# Mutations in a helical minibinder against a plant replication protein A subunit

The target was the replication protein A 14 kDa subunit B-like protein from flowering plants (Mesangiospermae), or possibly one domain of it.

Target sequence: MDTSSPSVFVNAELLRVHIGKKVRAVVHVIQSDGEITTGKSTDEHQLIVKGLPHVSLMSYVEVIGIAESDQSIRAETWTNFGNTFDTQSYNQVCQLANGEFKGLFL

The binder was a 77-residue helical miniprotein.

Starting sequence: NEDAGVTPEQKAARIARHEVEFDEVDKRLKEAAENEKDPKMKAAKELVLQLMRKLRPAIIRSRSVFEFIMGVARKLI

Predicted complex (target, then binder):
């Protein structure tokens, strides 16, 4: 199993600098129709996930996929965390991964 | 997805392994932070330890979160 293209931890704001890259993000699901999921990122901005099967509304889902645009991800894998998740702590991980200590996340 | 083909017994075993490794890494990172003399590196170790503890439910239940966060923590030990 080749993981030599590690996913980058992002929130919605960080997505624009990682277009085309494999990213991971947590989304709090607002709408899901079985193909397009709209949710709130850990930074409270909107995030669109394409290719995610229908998930329960208000679920927190970590999605790993390819950043297609500054607000959308094409899903490859996902993990459903249910209705509770510490989004503030996850957002701090995203900030660390893209800031001062990004070398630790290689 | 992560749940495909995984039995309840396999999930429980994975969670138990994650709990054991989490506790080991928590102890080691705490000691590394206590012994760290560089204030900036000490703050980084303490922040990661705090995030580990706040995210523990996700870490022990999700392989992807576990592998990433424990990997970061181990680099700081």
């Amino acid at each position: 199993m080749d993981t030599s293209s590690p996913s980058v931890f992002v929130n919605a704001e960080l997505l624009r600098v990682h277009i085309g890259k494999k990213v991971r993000a947590v989304v709090h699901v607002i709408q899901s129709d079985g193909e397009i999921t709209t949710g709130k990122s850990t930074d409270e901005h909107q995030l669109i996930v394409k290719g995610l099967p229908h998930v329960s509304l208000m679920s927190y889902v970590e999605v790993i996929g390819i950043a297609e645009s500054d607000q959308s991800i094409r899903a490859e894998t996902w993990t459903n965390f249910g209705n509770t998740f510490d989004t503030q702590s996850y957002n701090q991980v995203c900030q660390l991964a893209n800031g001062e200590f990004k070398g630790l996340f290689l | 997805n992560e749940d495909a083909g995984v039995t309840p017994e396999q999930k429980a075993a994975r969670i138990a392994r994650h709990e054991v490794e989490f506790d080991e890494v928590d102890k080691r990172l705490k000691e590394a932070a206590e012994n760290e003399k560089d204030p900036k590196m000490k703050a980084a170790k303490e922040l990661v330890l705090q995030l580990m503890r706040k995210l523990r439910p996700a870490i022990i239940r999700s392989r992807s979160v576990f592998e990433f966060i424990m990997g970061v923590a181990r680099k700081l030990i």

The site on the target combined helices, strands and loops. Its helical part included S89, Y90, Q92, V93, L104 and F105, while strands supplied R24, E62 and the stretch from T77 to F81. Loops added the aromatic rings of F9, F85 and F101 and acidic residues such as D2 and E100.

All structures and binding effects described here were predicted by a model, and none is an experimental result. Each design was made from, and compared with, the best design so far, called the template. The first template was the starting sequence, which the calculation could not place reliably on the target.

## Design 1: V65Y

V65Y, in the binder's third helix, ranked about the same as the template and was not kept. A small branched side chain became a large aromatic one, but neither design had a dependable binding geometry from which to read contacts.

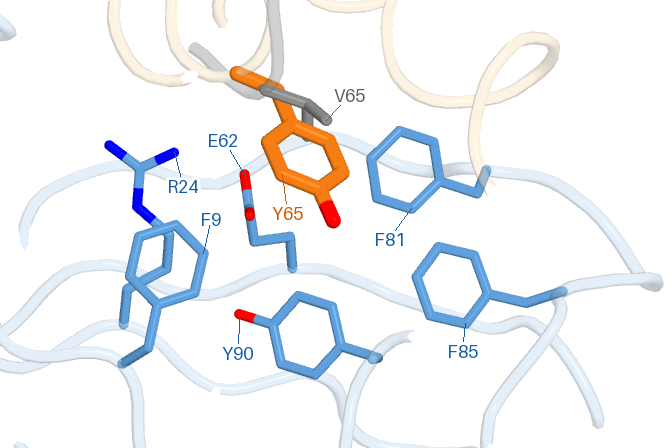
V65Y with target F9, R24, E62, F81, F85 and Y90; close-ups show the old side chain in gray, the new one in orange and target residues in blue. The close-ups each come from a single predicted structure, whose polar contacts are dashed; only those that persist from model to model count as bonds in the text.

## Design 2: A44L and L55G

The pair A44L and L55G, both in the binder's second helix, was disfavored by the calculation. Placement remained uncertain, so contacts offered no explanation. Glycine removes a hydrophobic side chain and tends to destabilize helices, but its effect could not be separated from that of the added bulk at position 44.

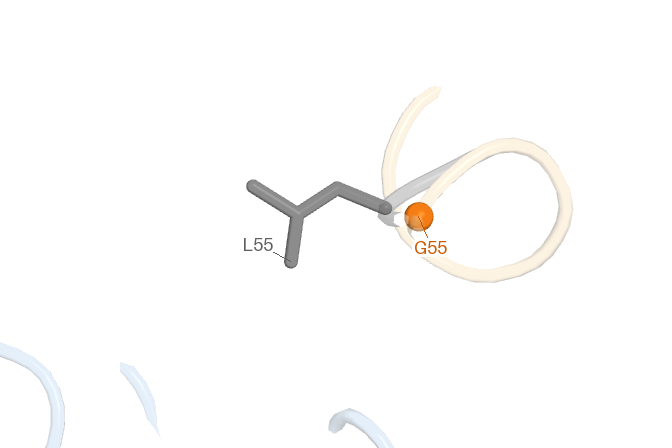
L55G, with the old binder laid onto the new pose and no target residue near enough to draw.

## Design 3: L55V

L55V left the ranking essentially unchanged, and the template kept its leucine. The binding mode was still unresolved. Valine is shorter than leucine but also aliphatic, which may be why it was tolerated.

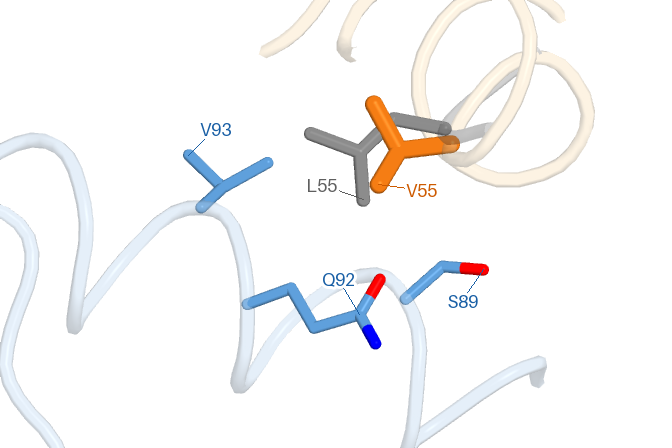
L55V with target S89, Q92 and V93, the old binder laid onto the new pose.

## Design 4: L55H and K75R

Combining L55H in the second helix with K75R in the third gave a design predicted to bind worse. Again there were no trustworthy contacts to compare. One mutation put a polar ring in place of an aliphatic group and the other preserved a positive charge, but neither was tested alone.

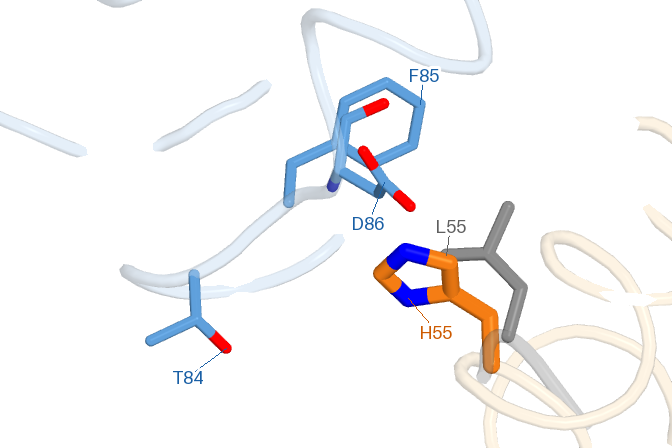
L55H with target T84, F85 and D86, the old binder laid onto the new pose.

## Design 5: L47G and S62N

The calculation was indifferent to L47G, in the second helix, together with S62N, in the following loop. The binder still lacked a defined position on the target. Both mutations may have been neutral, or their effects may have cancelled, and the starting sequence remained the template.

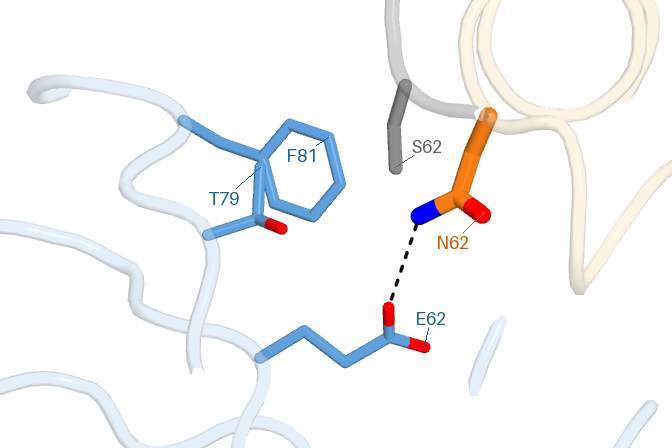
S62N with target E62, T79 and F81.

## Design 6: K54R

K54R, in the second helix, ranked better and became the template. The binder now took up a credible position, with its R54 lying against target S89. Nearby, binder L51 met target S89 and Q92, and binder L55 met target S89 and Y90.

Lysine and arginine are both positive, so net charge did not explain the gain. Arginine's broad, flat guanidinium group may have offered a better packing surface against the target helix.

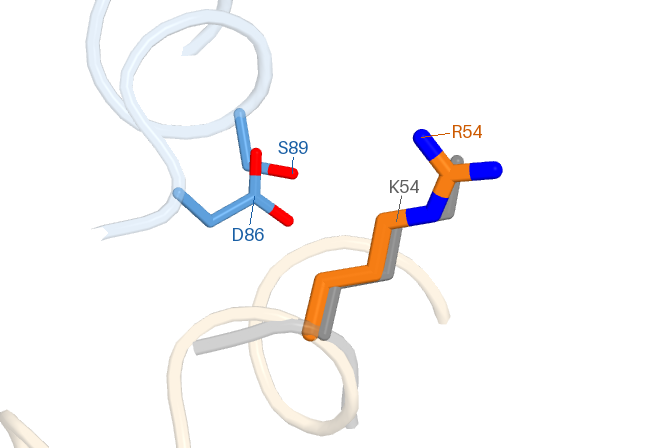
K54R with target D86 and S89.

## Design 7: L47K

L47K, in the second helix, was predicted to bind about as well as the template and was not carried forward. The leucine had only grazed target Q92, whereas the lysine formed a hydrogen bond to it. An exposed hydrogen bond competes with water, which may explain why this one brought no clear advantage.

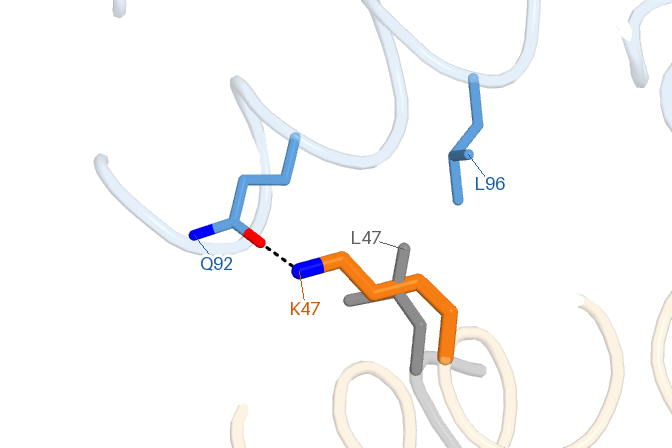
L47K with target Q92 and L96.

## Design 8: R54Y

With R54Y, the design ranked far worse. Arginine had rested against target S89, and with tyrosine the complex could no longer be modelled reliably. Since lysine was also inferior here, neither a positive charge nor a flat group seemed sufficient alone. Arginine combines the two on a long, flexible stem.

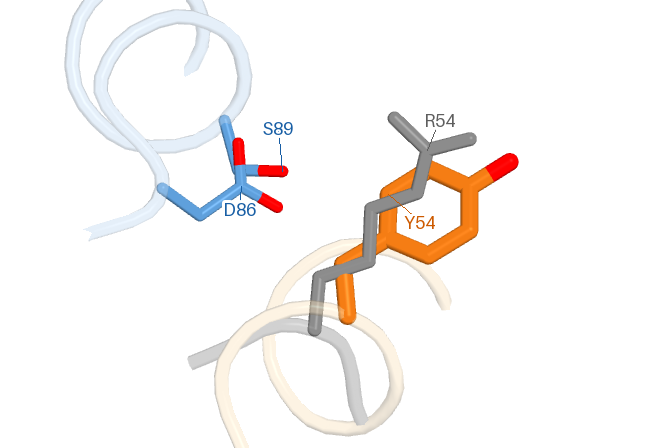
R54Y with target D86 and S89.

## Design 9: L55F

The calculation disfavored L55F. Binder L55 had fitted against target S89 and Y90, but the phenylalanine variant had no well-defined binding mode. Hydrophobicity was preserved, so the larger, more rigid ring was probably the wrong shape for this space.

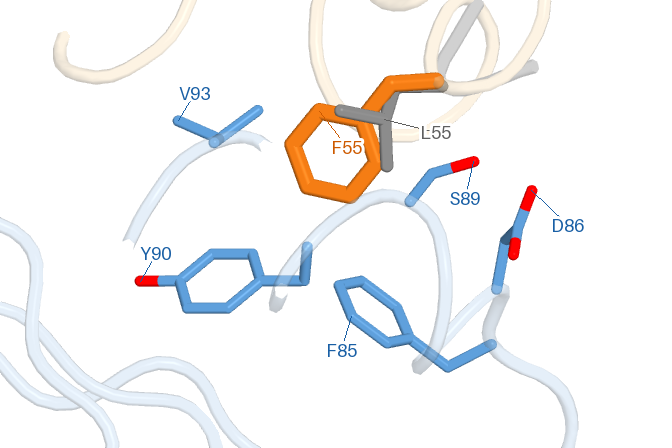
L55F with target F85, D86, S89, Y90 and V93.

## Design 10: K40Y and S62Q

K40Y in the second helix, paired with S62Q in the loop, was predicted to bind worse. In the template, binder K40 had no persistent partner on the target, and binder S62 only brushed target T79. The variant's placement became uncertain, a result that these sparse contacts did not explain and that could not be assigned to either mutation.

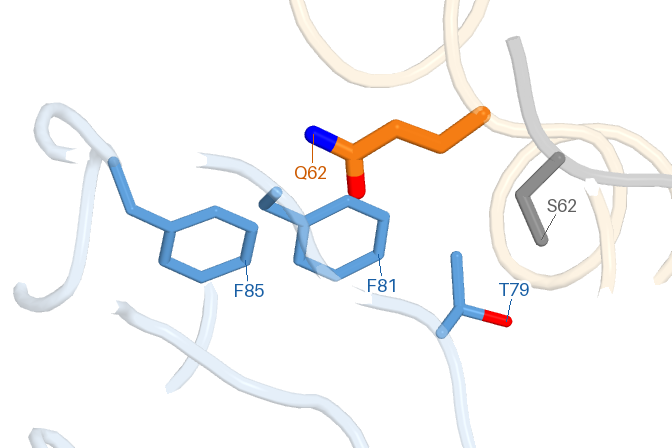
S62Q with target T79, F81 and F85.

## Design 11: V72N

V72N, in the third helix, ranked worse. The valine had made no consistent contact with the target in this template, yet its replacement left the binding geometry in doubt. No lost contact accounted for this, although asparagine, being polar and a poor helix former, may have unsettled the helix or its hydrophobic face.

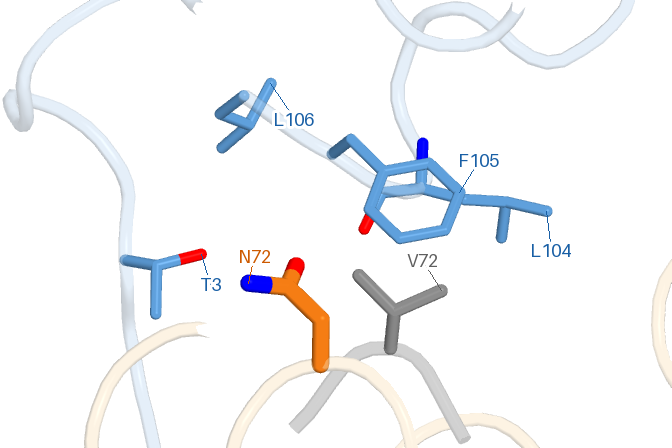
V72N with target T3, L104, F105 and L106.

## Design 12: L51D

Predicted binding worsened with L51D, in the second helix. The leucine had lain across target S89 and Q92, while the aspartate variant could not be positioned with confidence. A short carboxylate side chain offers little nonpolar surface and is costly to remove from water, so it probably suited this uncharged patch poorly.

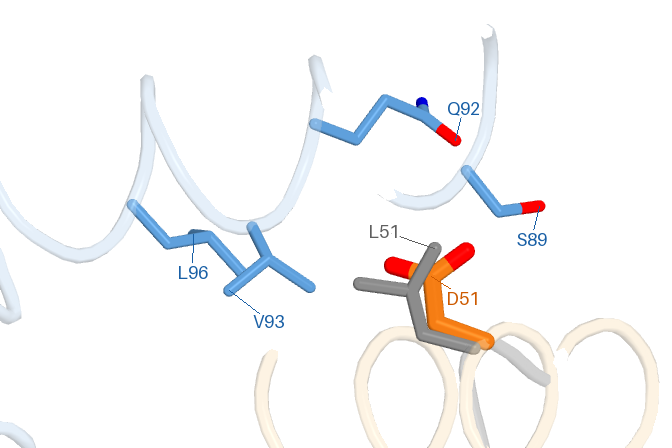
L51D with target S89, Q92, V93 and L96, the variant laid onto the template's pose.

## Design 13: L55R

L55R was strongly disfavored, and design 6 remained the template. The leucine's contacts with target S89 and Y90 gave way to an unresolved interface. Arginine probably brought both excess length and an unpaired charge into a snug space. A preference for modest aliphatic side chains at binder position 55 would also fit the tolerance of valine, the loss with phenylalanine and, less directly, the paired mutations involving glycine and histidine.

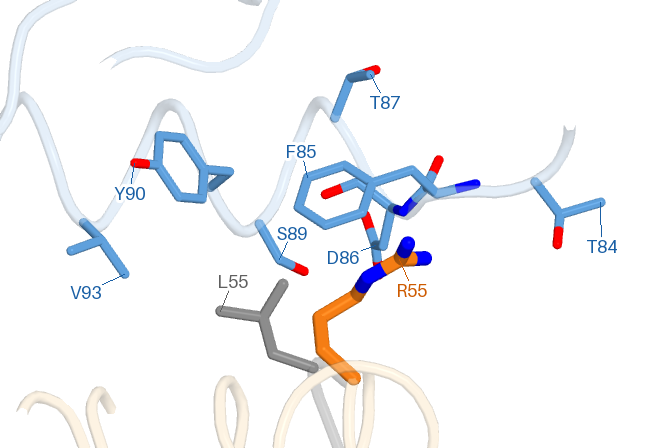
L55R with target T84, F85, D86, T87, S89, Y90 and V93, the variant laid onto the template's pose.

## Design 14: R61H and V65L

R61H, at the end of the second helix, and V65L, early in the third, together ranked far better, and both entered the template. Binder R61 had leaned on target F81. Histidine kept that contact and added a hydrogen bond to the backbone of target N80. Binder V65 had only skimmed target R24 and E62, whereas the longer leucine settled against the ring of target F9.

Contacts also changed elsewhere. Binder E2 formed a backbone-to-backbone hydrogen bond with target W78 and rested on target T79, while binder K40 reached target F101. Binder I69 lost its contact with target V93. The gain may therefore have reflected better seating of the whole binder, and neither mutation could be credited alone.

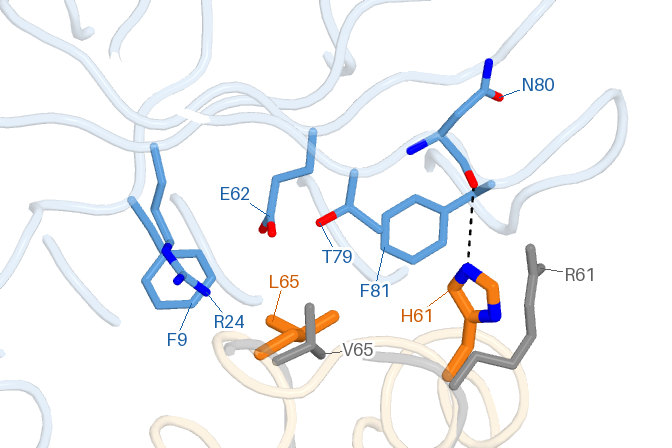
R61H and V65L with target F9, R24, E62, T79, N80 and F81.

## Design 15: G71K

G71K, in the third helix, made no appreciable difference to the ranking and was not retained. The glycine had no lasting contact with the target, and the lysine made only a glancing one with target L106. The position appeared to lie at the rim, with room for a long side chain but little for it to engage.

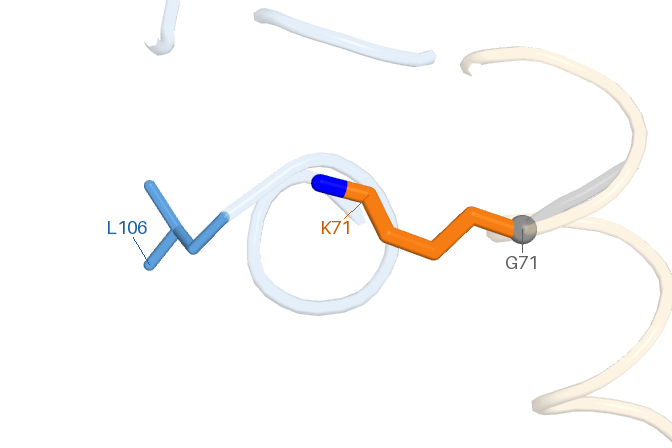
G71K with target L106.

## Design 16: F68E

F68E, also in the third helix, was favored by the calculation and was kept. The phenylalanine had contacted target P6, F9 and F105. Glutamate retained only the F9 contact among these, but formed a salt bridge with target R24. Elsewhere, binder E2 gained a backbone hydrogen bond to target T77, and binder H61 lost its bond to the backbone of target N80.

Glutamate plausibly suited this boundary between aromatic and basic surface, since its methylene groups can lie against a ring while its carboxylate pairs with arginine. That pairing may have outweighed the lost aromatic packing.

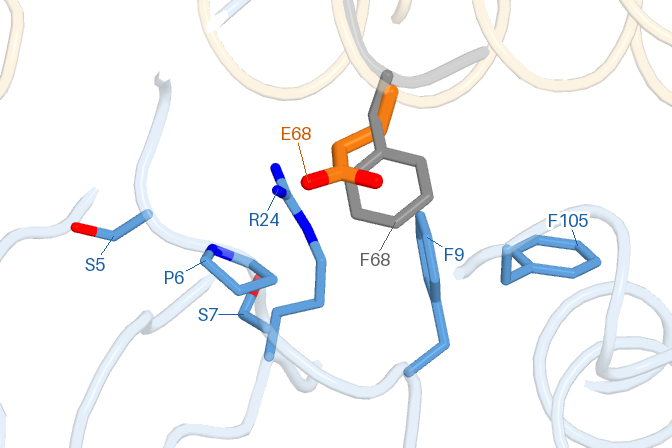
F68E with target S5, P6, S7, F9, R24 and F105.

## The combination of K54R, R61H, V65L and F68E

Design 16, carrying these four mutations, was the best of the series. It ranked far better than the starting sequence, and its interface was predicted with confidence.

Final sequence: NEDAGVTPEQKAARIARHEVEFDEVDKRLKEAAENEKDPKMKAAKELVLQLMRRLRPAIIHSRSLFEEIMGVARKLI

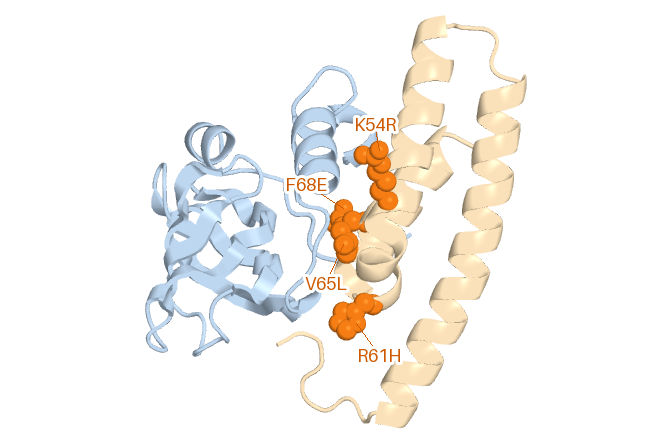
The final complex, with the target in pale blue, the binder in pale orange and the side chains changed by K54R, R61H, V65L and F68E as orange spheres.

## What the predictions favored at this site

Along the binder's second helix, the predictions favored compact nonpolar side chains. In the final model, binder L51 and L55 together covered target S89, Y90, Q92 and V93, flanked by binder A44 on target F101 and binder A58 on target F81 and F85. Arginine was preferred to lysine or tyrosine at binder position 54, although it was not among the final contacts.

Around the loop and third helix, the favored design paired binder H61 on target F81 with binder L65 on target F9, and set an acidic residue at binder position 68 opposite target R24. Binder V72, which asparagine had replaced poorly, now lay against target L104 and F105.

Other contacts were modelled but not tested in isolation. Binder E2 hydrogen-bonded along the target strand from T77 to T79, binder K40 formed a salt bridge with target E100, and binder S64 hydrogen-bonded to target R24. Binder K75 engaged the backbone of target L104 and L106, while binder E67 lay near the like charge of target D2, a possible liability.

The calculations gave no clear reward for lysine at binder positions 47 or 71. They argued against aspartate at 51, tyrosine at 54 and asparagine at 72, and against a bulky ring or a long charged side chain at 55, where a modest aliphatic residue fared best.